Mutating a minibinder against a DUF1579 protein

The starting design is an 88-residue helical minibinder, and its target is a DUF1579 domain-containing protein from Cytophagales.

Target: MLEDFDFLIGQWKVINNRLKSWMSDCHEWYQFESQHTEKKHSLGSGNFAVHQYVFNHALYERSILRKFNDHHQFWEINRMDQMSSLALQSLKGTFWKNKGSFISRGLLNEQEILVWAEWTKVNSNFAYWEQSVSNDNGATWELNWIMDFKRIS

Starting design: ESKFSEEAEERFKDLLSRAAGGSEKARELAKEALERFREELAAVLASSSSSSSSSSSSSSTARELYFLVALVAFEFYEALEKLDEEDD

Structure prediction before any mutation:
């Protein structure tokens, strides 16, 4: 539904937990804080988000553009991240109740992978996002990034 | 477990119905997606049945079903986009 991401409109403090090395049987995680700003396009059928964080004393940005396909009733999500080693096609998916699941095809170190991102709506002030990857066409999945959203405004 | 699998199938049928609309070719793709979903669902249930003697297996099975729904839906959306590119 076009309003599926309305719960994200505003500003958020985000606690990130991210796996240090992906698809390498790594069990070591690191934590960092970020800020997320979400806006709805006033005349469009989508939304835009900017996610900012600091790594090694430099500011980095992740931009997210989401478009709803009215014809086939799914979201197309495009991400651009200055730190990402993933080369992804658009993520596709929908919400069912309080959970939204989105999948993309991509490359990690020249290996073909699937990426699975999931949103969980908790209430107006809290939400969760997680990302997993698969290098065996979805038979197994490695969780590699968790975001805990707490609303600022 | 059979409650979780029934919910997953119901959710997937609803998703396919909304996405296919009235197109005959899209409905045929939806039938293929549903058949694949049922085959994969049977495999998930067979695997969990061999380990379902523990109560924690029901939450692991639920996550596997959510992955299955998301993955098969994604492949269906890709097929719909290709169909739209061919239909003029």
């Amino acid at each position: 539904m076009l309003e599926d991401f309305d719960f994200l409109i505003g500003q958020w403090k985000v606690i990130n937990n991210r796996l240090k090395s992906w698809m390498s049987d790594c069990h070591e995680w690191y934590q960092f804080e970020s800020q997320h700003t979400e806006k709805k396009h006033s005349l469009g059928s989508g939304n835009f988000a900017v996610h900012q964080y600091v790594f090694n004393h430099a500011l980095y940005e992740r931009s997210i553009l989401r478009k709803f396909n009215d014809h086939h009733q799914f979201w197309e999500i495009n991400r651009m991240d200055q730190m990402s080693s993933l080369a992804l096609q658009s993520l596709k998916g929908t919400f069912w109740k309080n959970k939204g699941s989105f999948i993309s095809r991509g490359l990690l170190n020249e290996q073909e992978i699937l990426v699975w991102a999931e949103w969980t709506k908790v209430n107006s002030n809290f939400a969760y996002w997680e990302q997993s990857v698969s290098n065996d066409n979805g038979a197994t999945w490695e969780l590699n990034w968790i975001m805990d959203f707490k609303r600022i405004s | 477990e059979s409650k979780f699998s029934e919910e997953a199938e119901e959710r997937f049928k609803d998703l396919l119905s909304r996405a296919a609309g009235g197109s005959e070719k899209a409905r045929e793709l939806a039938k293929e997606a549903l058949e694949r979903f049922r085959e994969e669902l049977a495999a998930v249930l067979a695997s969990s049945s061999s380990s379902s003697s523990s109560s924690s297996s029901s939450s692991s099975t639920a996550r596997e079903l959510y992955f299955l729904v998301a993955l098969v839906a994604f492949e269906f959306y890709e097929a719909l986009e290709k169909l739209d590119e061919e239909d003029d």

The binder's helix 3 lies across the target's strands. Its Phe67 rests on target Trp116 and Trp141, Ala70 and Leu71 on target Ile103, and Phe74 on target Lys92, Ile103, Ser104 and Arg105. Further along, binder Glu78 and Glu81 pair with target Arg105 and Lys92, respectively. From helix 1, Arg11 leans on target Trp96, and the Ala19 backbone hydrogen-bonds to target His72. All structures and binding changes here are computed, not measured.

Design 1. Under R11N and F76L, the interface is predicted to become stronger. Asn11 keeps the helix 1 contact with target Trp96, while Leu76, like the phenylalanine before it, has no lasting target contact. Binder Glu10 now also reaches Trp96, and Arg18 hydrogen-bonds to the target's Phe95 backbone. A shorter side chain at 11 may let the helix settle closer, though neither mutation is tested alone. Both carry forward in what is now the current lead.

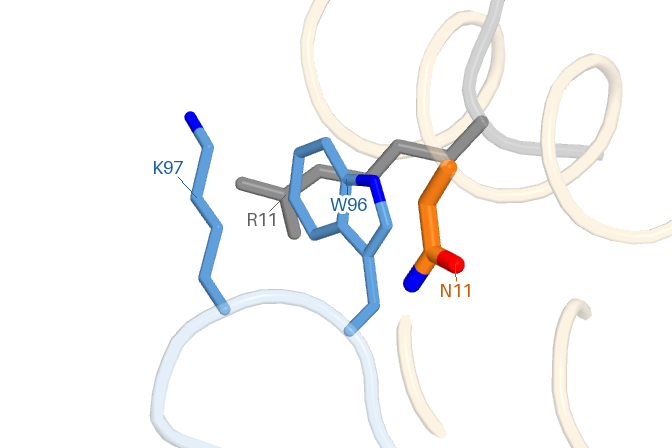
R11N beside target Trp96 and Lys97, with the old side chain gray, the new one orange and target residues blue. Dashes in these pictures mark polar contacts in a single prediction; the text counts only contacts that most of the models share.

Design 2. S52G, R63K and F74Y: predicted binding holds about steady. Loop position 52 stays off the interface. Lys63 still lies against target Trp116 but lacks arginine's salt bridge to target Glu130. Tyr74 keeps the phenylalanine's neighbors, while binder Glu78 switches from target Arg105 to Lys92 and binder Glu75 takes over Arg105. Gains and losses may cancel, and the current lead stays.

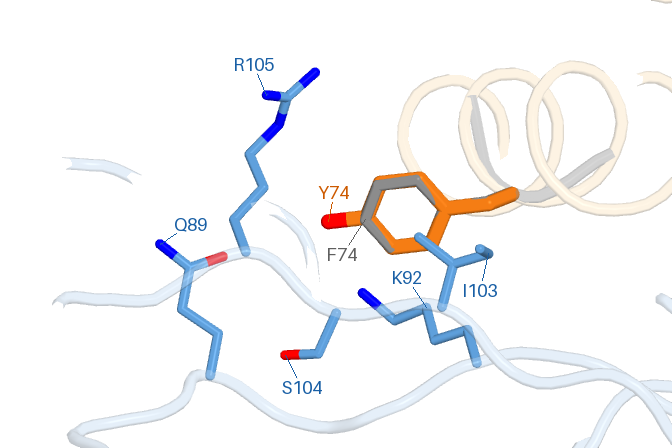
F74Y among target Gln89, Lys92, Ile103, Ser104 and Arg105.

Design 3. Against the target, N11W with Y66D makes for a worse predicted binder. Trp11 still meets target Trp96, but binder Asp14 loses that ring and Arg18 loses its backbone hydrogen bond, suggesting that bulk displaces helix 1. Asp66 forms a salt bridge to target Lys99, where tyrosine only packed, but also brings its charge near target Glu118. Either mutation could be responsible, and neither is kept.

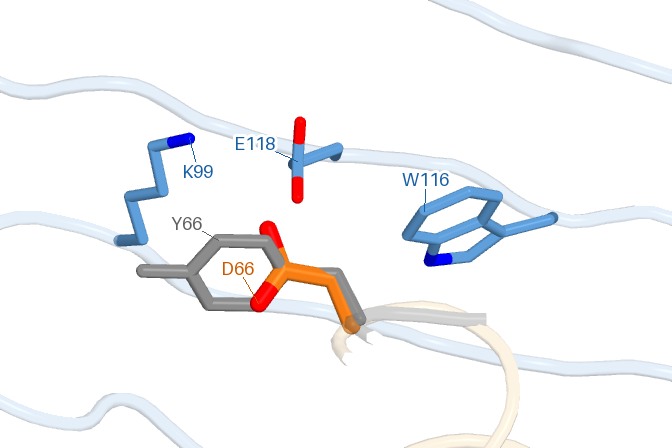
Y66D with target Lys99, Trp116 and Glu118.

Design 4. The E10A/E78Y variant's computed affinity is far lower than the current lead's. Ala10 hardly reaches target Trp96, on which glutamate rested. Tyr78 gives up the salt bridge to target Arg105 and only grazes target Gln89 and Lys92. A neutral ring seems a poor substitute for an acid beside these basic residues, although both helices lose contact at once.

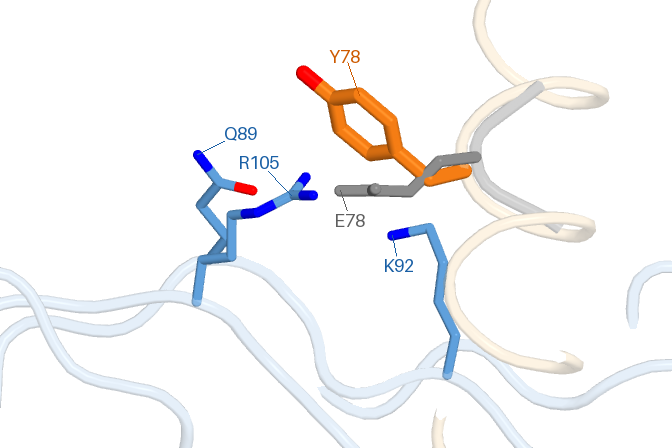
E78Y near target Gln89, Lys92 and Arg105.

Design 5. The F74Y/Y77F/K82E form is predicted to grip the target far less tightly. Both rings keep their partners, with Phe77 on target Phe74, Lys92 and Gly93, and position 82 remains out of contact. Binder Glu75 replaces Glu78 on target Arg105, and Arg18 loses its backbone hydrogen bond. These modest shifts do not explain so large a drop.

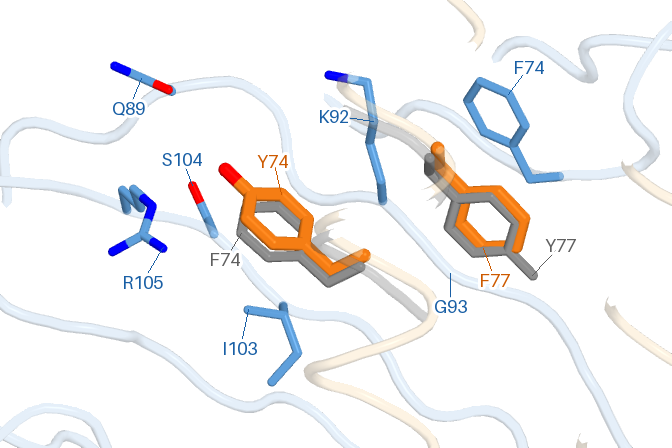
F74Y and Y77F with target Phe74, Gln89, Lys92, Gly93, Ile103, Ser104 and Arg105.

Design 6. Under L80S, E81F and D84Q, the modelled interface becomes much weaker, and the binder cannot be placed reliably. In the current lead, Leu80 packs against target His72, Asp84 hydrogen-bonds to it, and Glu81 pairs with target Lys92. Shrinking the leucine and removing both charges plausibly unfastens this end of helix 3.

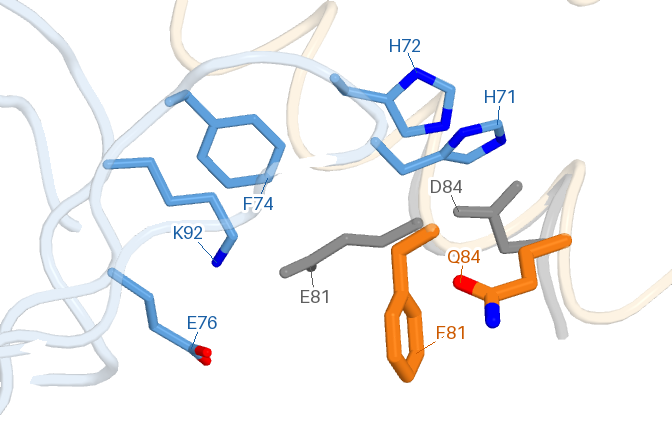
E81F and D84Q overlaid on the earlier design's pose, with target His71, His72, Phe74, Glu76 and Lys92.

Design 7. E10W, F67R and D84N: predicted binding deteriorates sharply, leaving no trustworthy pose. The mutations disturb contacts with target Trp96, the Trp116/Trp141 pair and His72, respectively. Replacing the nonpolar Phe67 with a charged chain beside tryptophans is a likely cost, but it is not isolated.

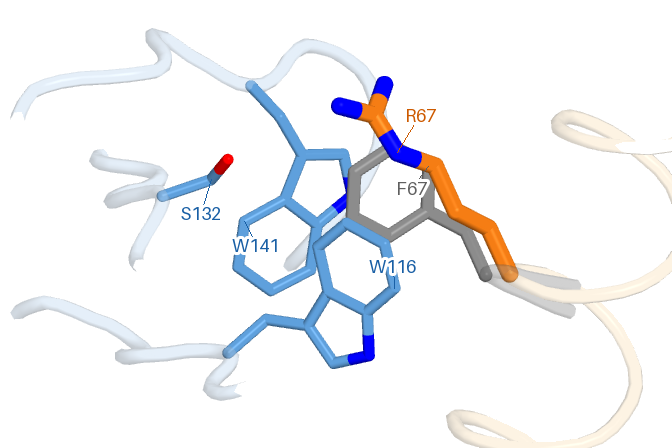
F67R beside target Trp116, Ser132 and Trp141.

Design 8. Against the target, R18E with F67W makes for a much worse binder in the prediction. Trp67 retains target Trp116 and Trp141. Glu18 still touches target Gln73, but its carboxylate cannot donate arginine's hydrogen bond to the Phe95 backbone. Binder Glu10 and Asp14 both leave target Trp96, so the visible damage is along helix 1, whichever mutation causes it.

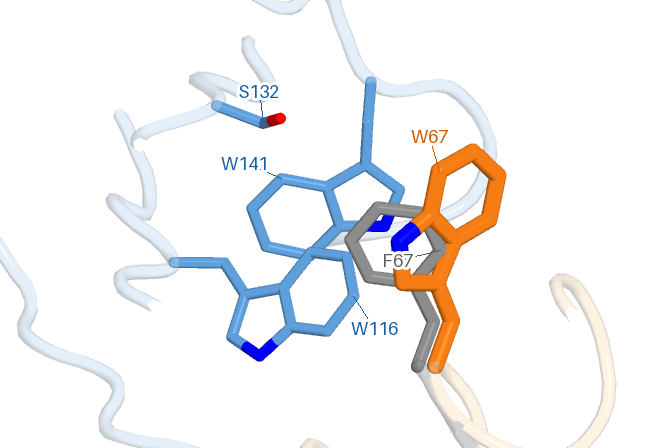
F67W beside target Trp116, Ser132 and Trp141.

Design 9. The D14E/F74L/E75S variant's expected affinity is far below the current lead's, and its placement is uncertain. In the lead, Asp14 rests on target Trp96 and Glu75 only brushes target Arg105. Leucine at 74 may be too small to cover the surface from target Lys92 to Arg105 as a ring does, though the other mutations could contribute.

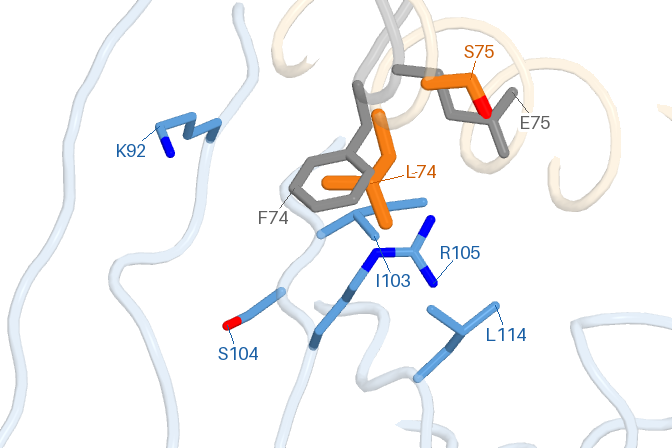
F74L and E75S with target Lys92, Ile103, Ser104, Arg105 and Leu114.

Design 10. The N11Y/E78H form is computed to hold the target far less tightly, with no dependable pose. A large ring again replaces Asn11 beside target Trp96, and the acid that pairs with target Arg105 is again removed. This echoes designs 3 and 4 without separating the two effects.

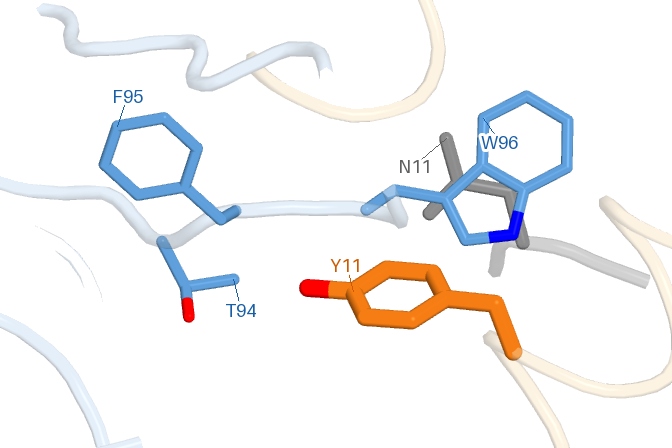
N11Y near target Thr94, Phe95 and Trp96.

Design 11. Under E10A and D14P, the predicted interface weakens greatly. Neither position keeps its hold on target Trp96, and Pro14 merely skims target Gln73. Binder Leu15, Arg18 and Ala19 also lose contacts with target Thr94, Phe95 and His72, respectively. Proline lacks the amide hydrogen a helix needs and may distort helix 1. New hydrogen bonds from binder Tyr77 to target Asn69 and Glu76 evidently do not compensate.

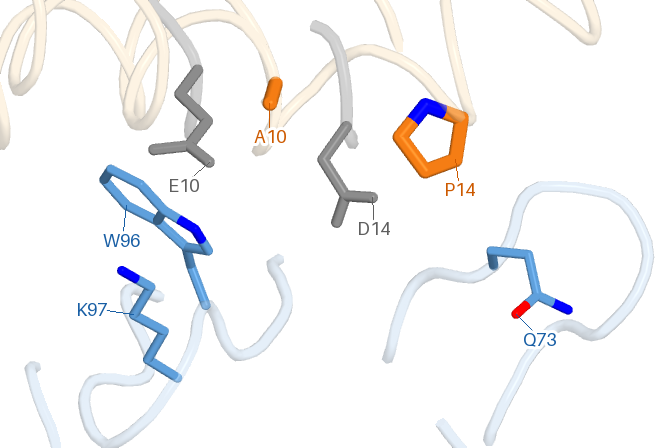
E10A and D14P with target Gln73, Trp96 and Lys97.

Design 12. A19L, E75F and D84Q: modelled binding falls steeply, and no reliable complex emerges. In the current lead, both the Ala19 backbone and Asp84 hydrogen-bond to target His72. Larger side chains may crowd that loop, while Phe75 removes an acid near target Arg105.

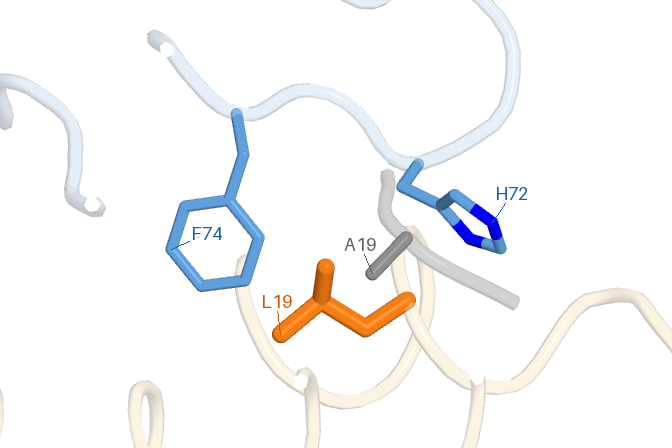
A19L next to target His72 and Phe74.

Design 13. Against the target, F67I, Y77E and E78Y make for a far poorer predicted binder whose position is unresolved. Helix 3 loses the ring on target Trp116 and Trp141, the ring on target Phe74, Lys92 and Gly93, and the acid facing target Arg105. Reduced packing is a plausible cause, but no single mutation can be blamed.

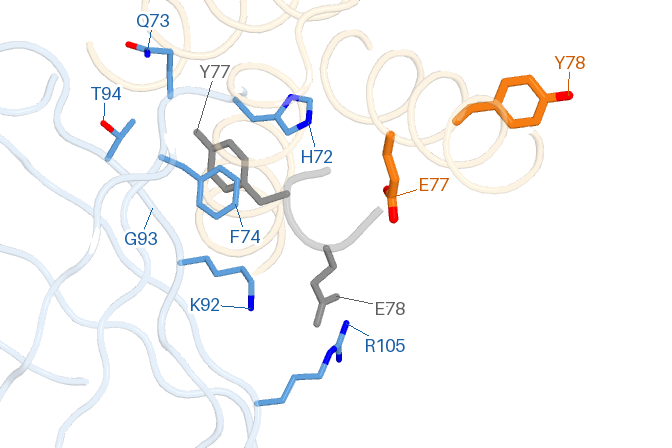
Y77E and E78Y overlaid on the earlier design's pose, with target His72, Gln73, Phe74, Lys92, Gly93, Thr94 and Arg105.

Design 14. The R18T/F74Y variant's predicted affinity is much lower than the current lead's. Thr18 keeps target Gln73 but not the bond to the Phe95 backbone, and binder Asp14 slips off target Trp96. Tyr74 packs as before, with binder Glu78 again moving to target Lys92. Since design 2 tolerates F74Y, shortening Arg18 is the likelier cause.

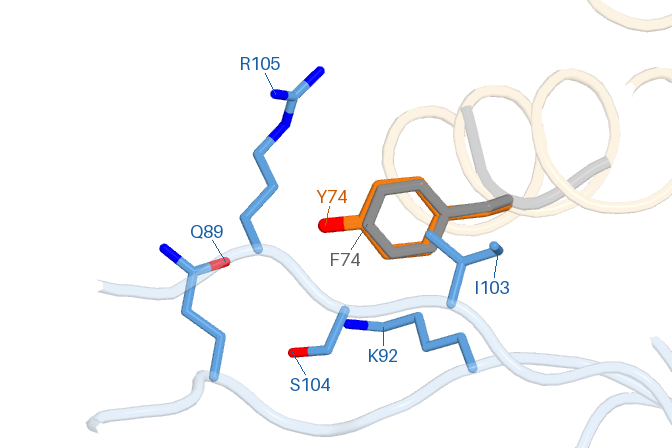
F74Y with target Gln89, Lys92, Ile103, Ser104 and Arg105.

Design 15. The Y66R/L71F/F74Y form is predicted to grip the target more tightly. Arg66 stays against target Lys99, despite the like charge, and adds a salt bridge to target Glu118. Phe71 packs onto target Leu114, which leucine scarcely reached, and binder Phe67 gains target Ile103. Around Tyr74, binder Glu75 pairs with target Arg105 and Glu78 with Lys92. Arg18 loses its backbone hydrogen bond, so that bond appears dispensable. The new contacts at 66 and 71 plausibly drive the gain, though neither is isolated. All three mutations join the current lead.

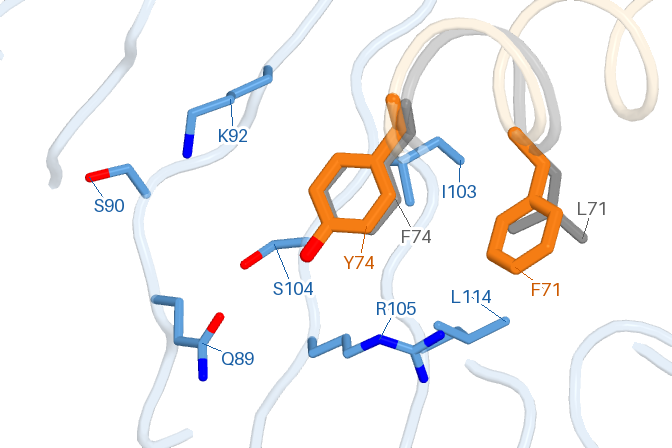
F74Y and L71F with target Gln89, Ser90, Lys92, Ile103, Ser104, Arg105 and Leu114.

Design 16. Under G22D and R63K, the computed interface becomes far weaker, with no credible pose. In the current lead, Arg63 lies on target Trp116, and Gly22 sits in a loop without steady target contact. R63K is tolerated in design 2, albeit in another background, so the loop may need glycine's backbone freedom. Both mutations are dropped.

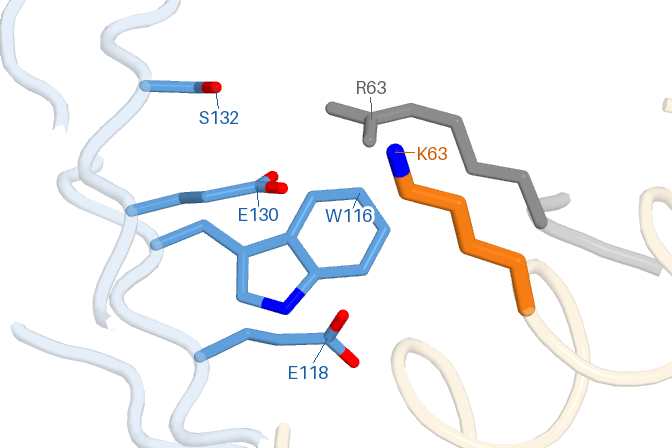
R63K near target Trp116, Glu118, Glu130 and Ser132.

The best design overall is design 15, carrying R11N, Y66R, L71F, F74Y and F76L. Its modelled interface is confident, and its predicted binding is far better than the starting design's.

Final design: ESKFSEEAEENFKDLLSRAAGGSEKARELAKEALERFREELAAVLASSSSSSSSSSSSSSTARELRFLVAFVAYELYEALEKLDEEDD

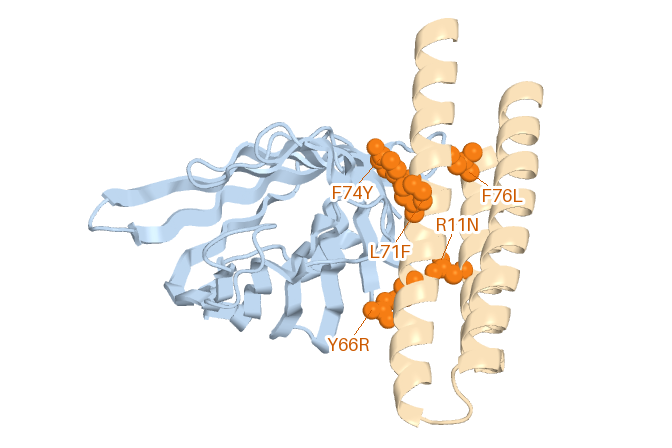
The whole final complex, with the target pale blue, the binder pale orange and side chains that differ from the start as orange spheres.

The predictions favor a binder with aromatic rings along helix 3: Phe67 on target Trp116 and Trp141, Phe71 on Leu114, phenylalanine or tyrosine at 74 over Ile103, and Tyr77 against target Phe74. Charges complement the surrounding surface, with binder Arg66 facing target Glu118, and glutamates at 75, 78 and 81 facing target Arg105 and Lys92. Binder Ala19, Leu80 and Asp84 hold the target's His72 loop. On helix 1, the favored arrangement is a compact Asn11 with Glu10 and Asp14 around target Trp96, and a long Arg18 on target Gln73.

The predictions disfavor large rings at 11, proline within helix 1, replacing Arg18 or Gly22, losing the acid at 78 or 84, and non-aromatic residues at 67, 74 or 77. Because every design combines mutations, these preferences are inferences from the series as a whole.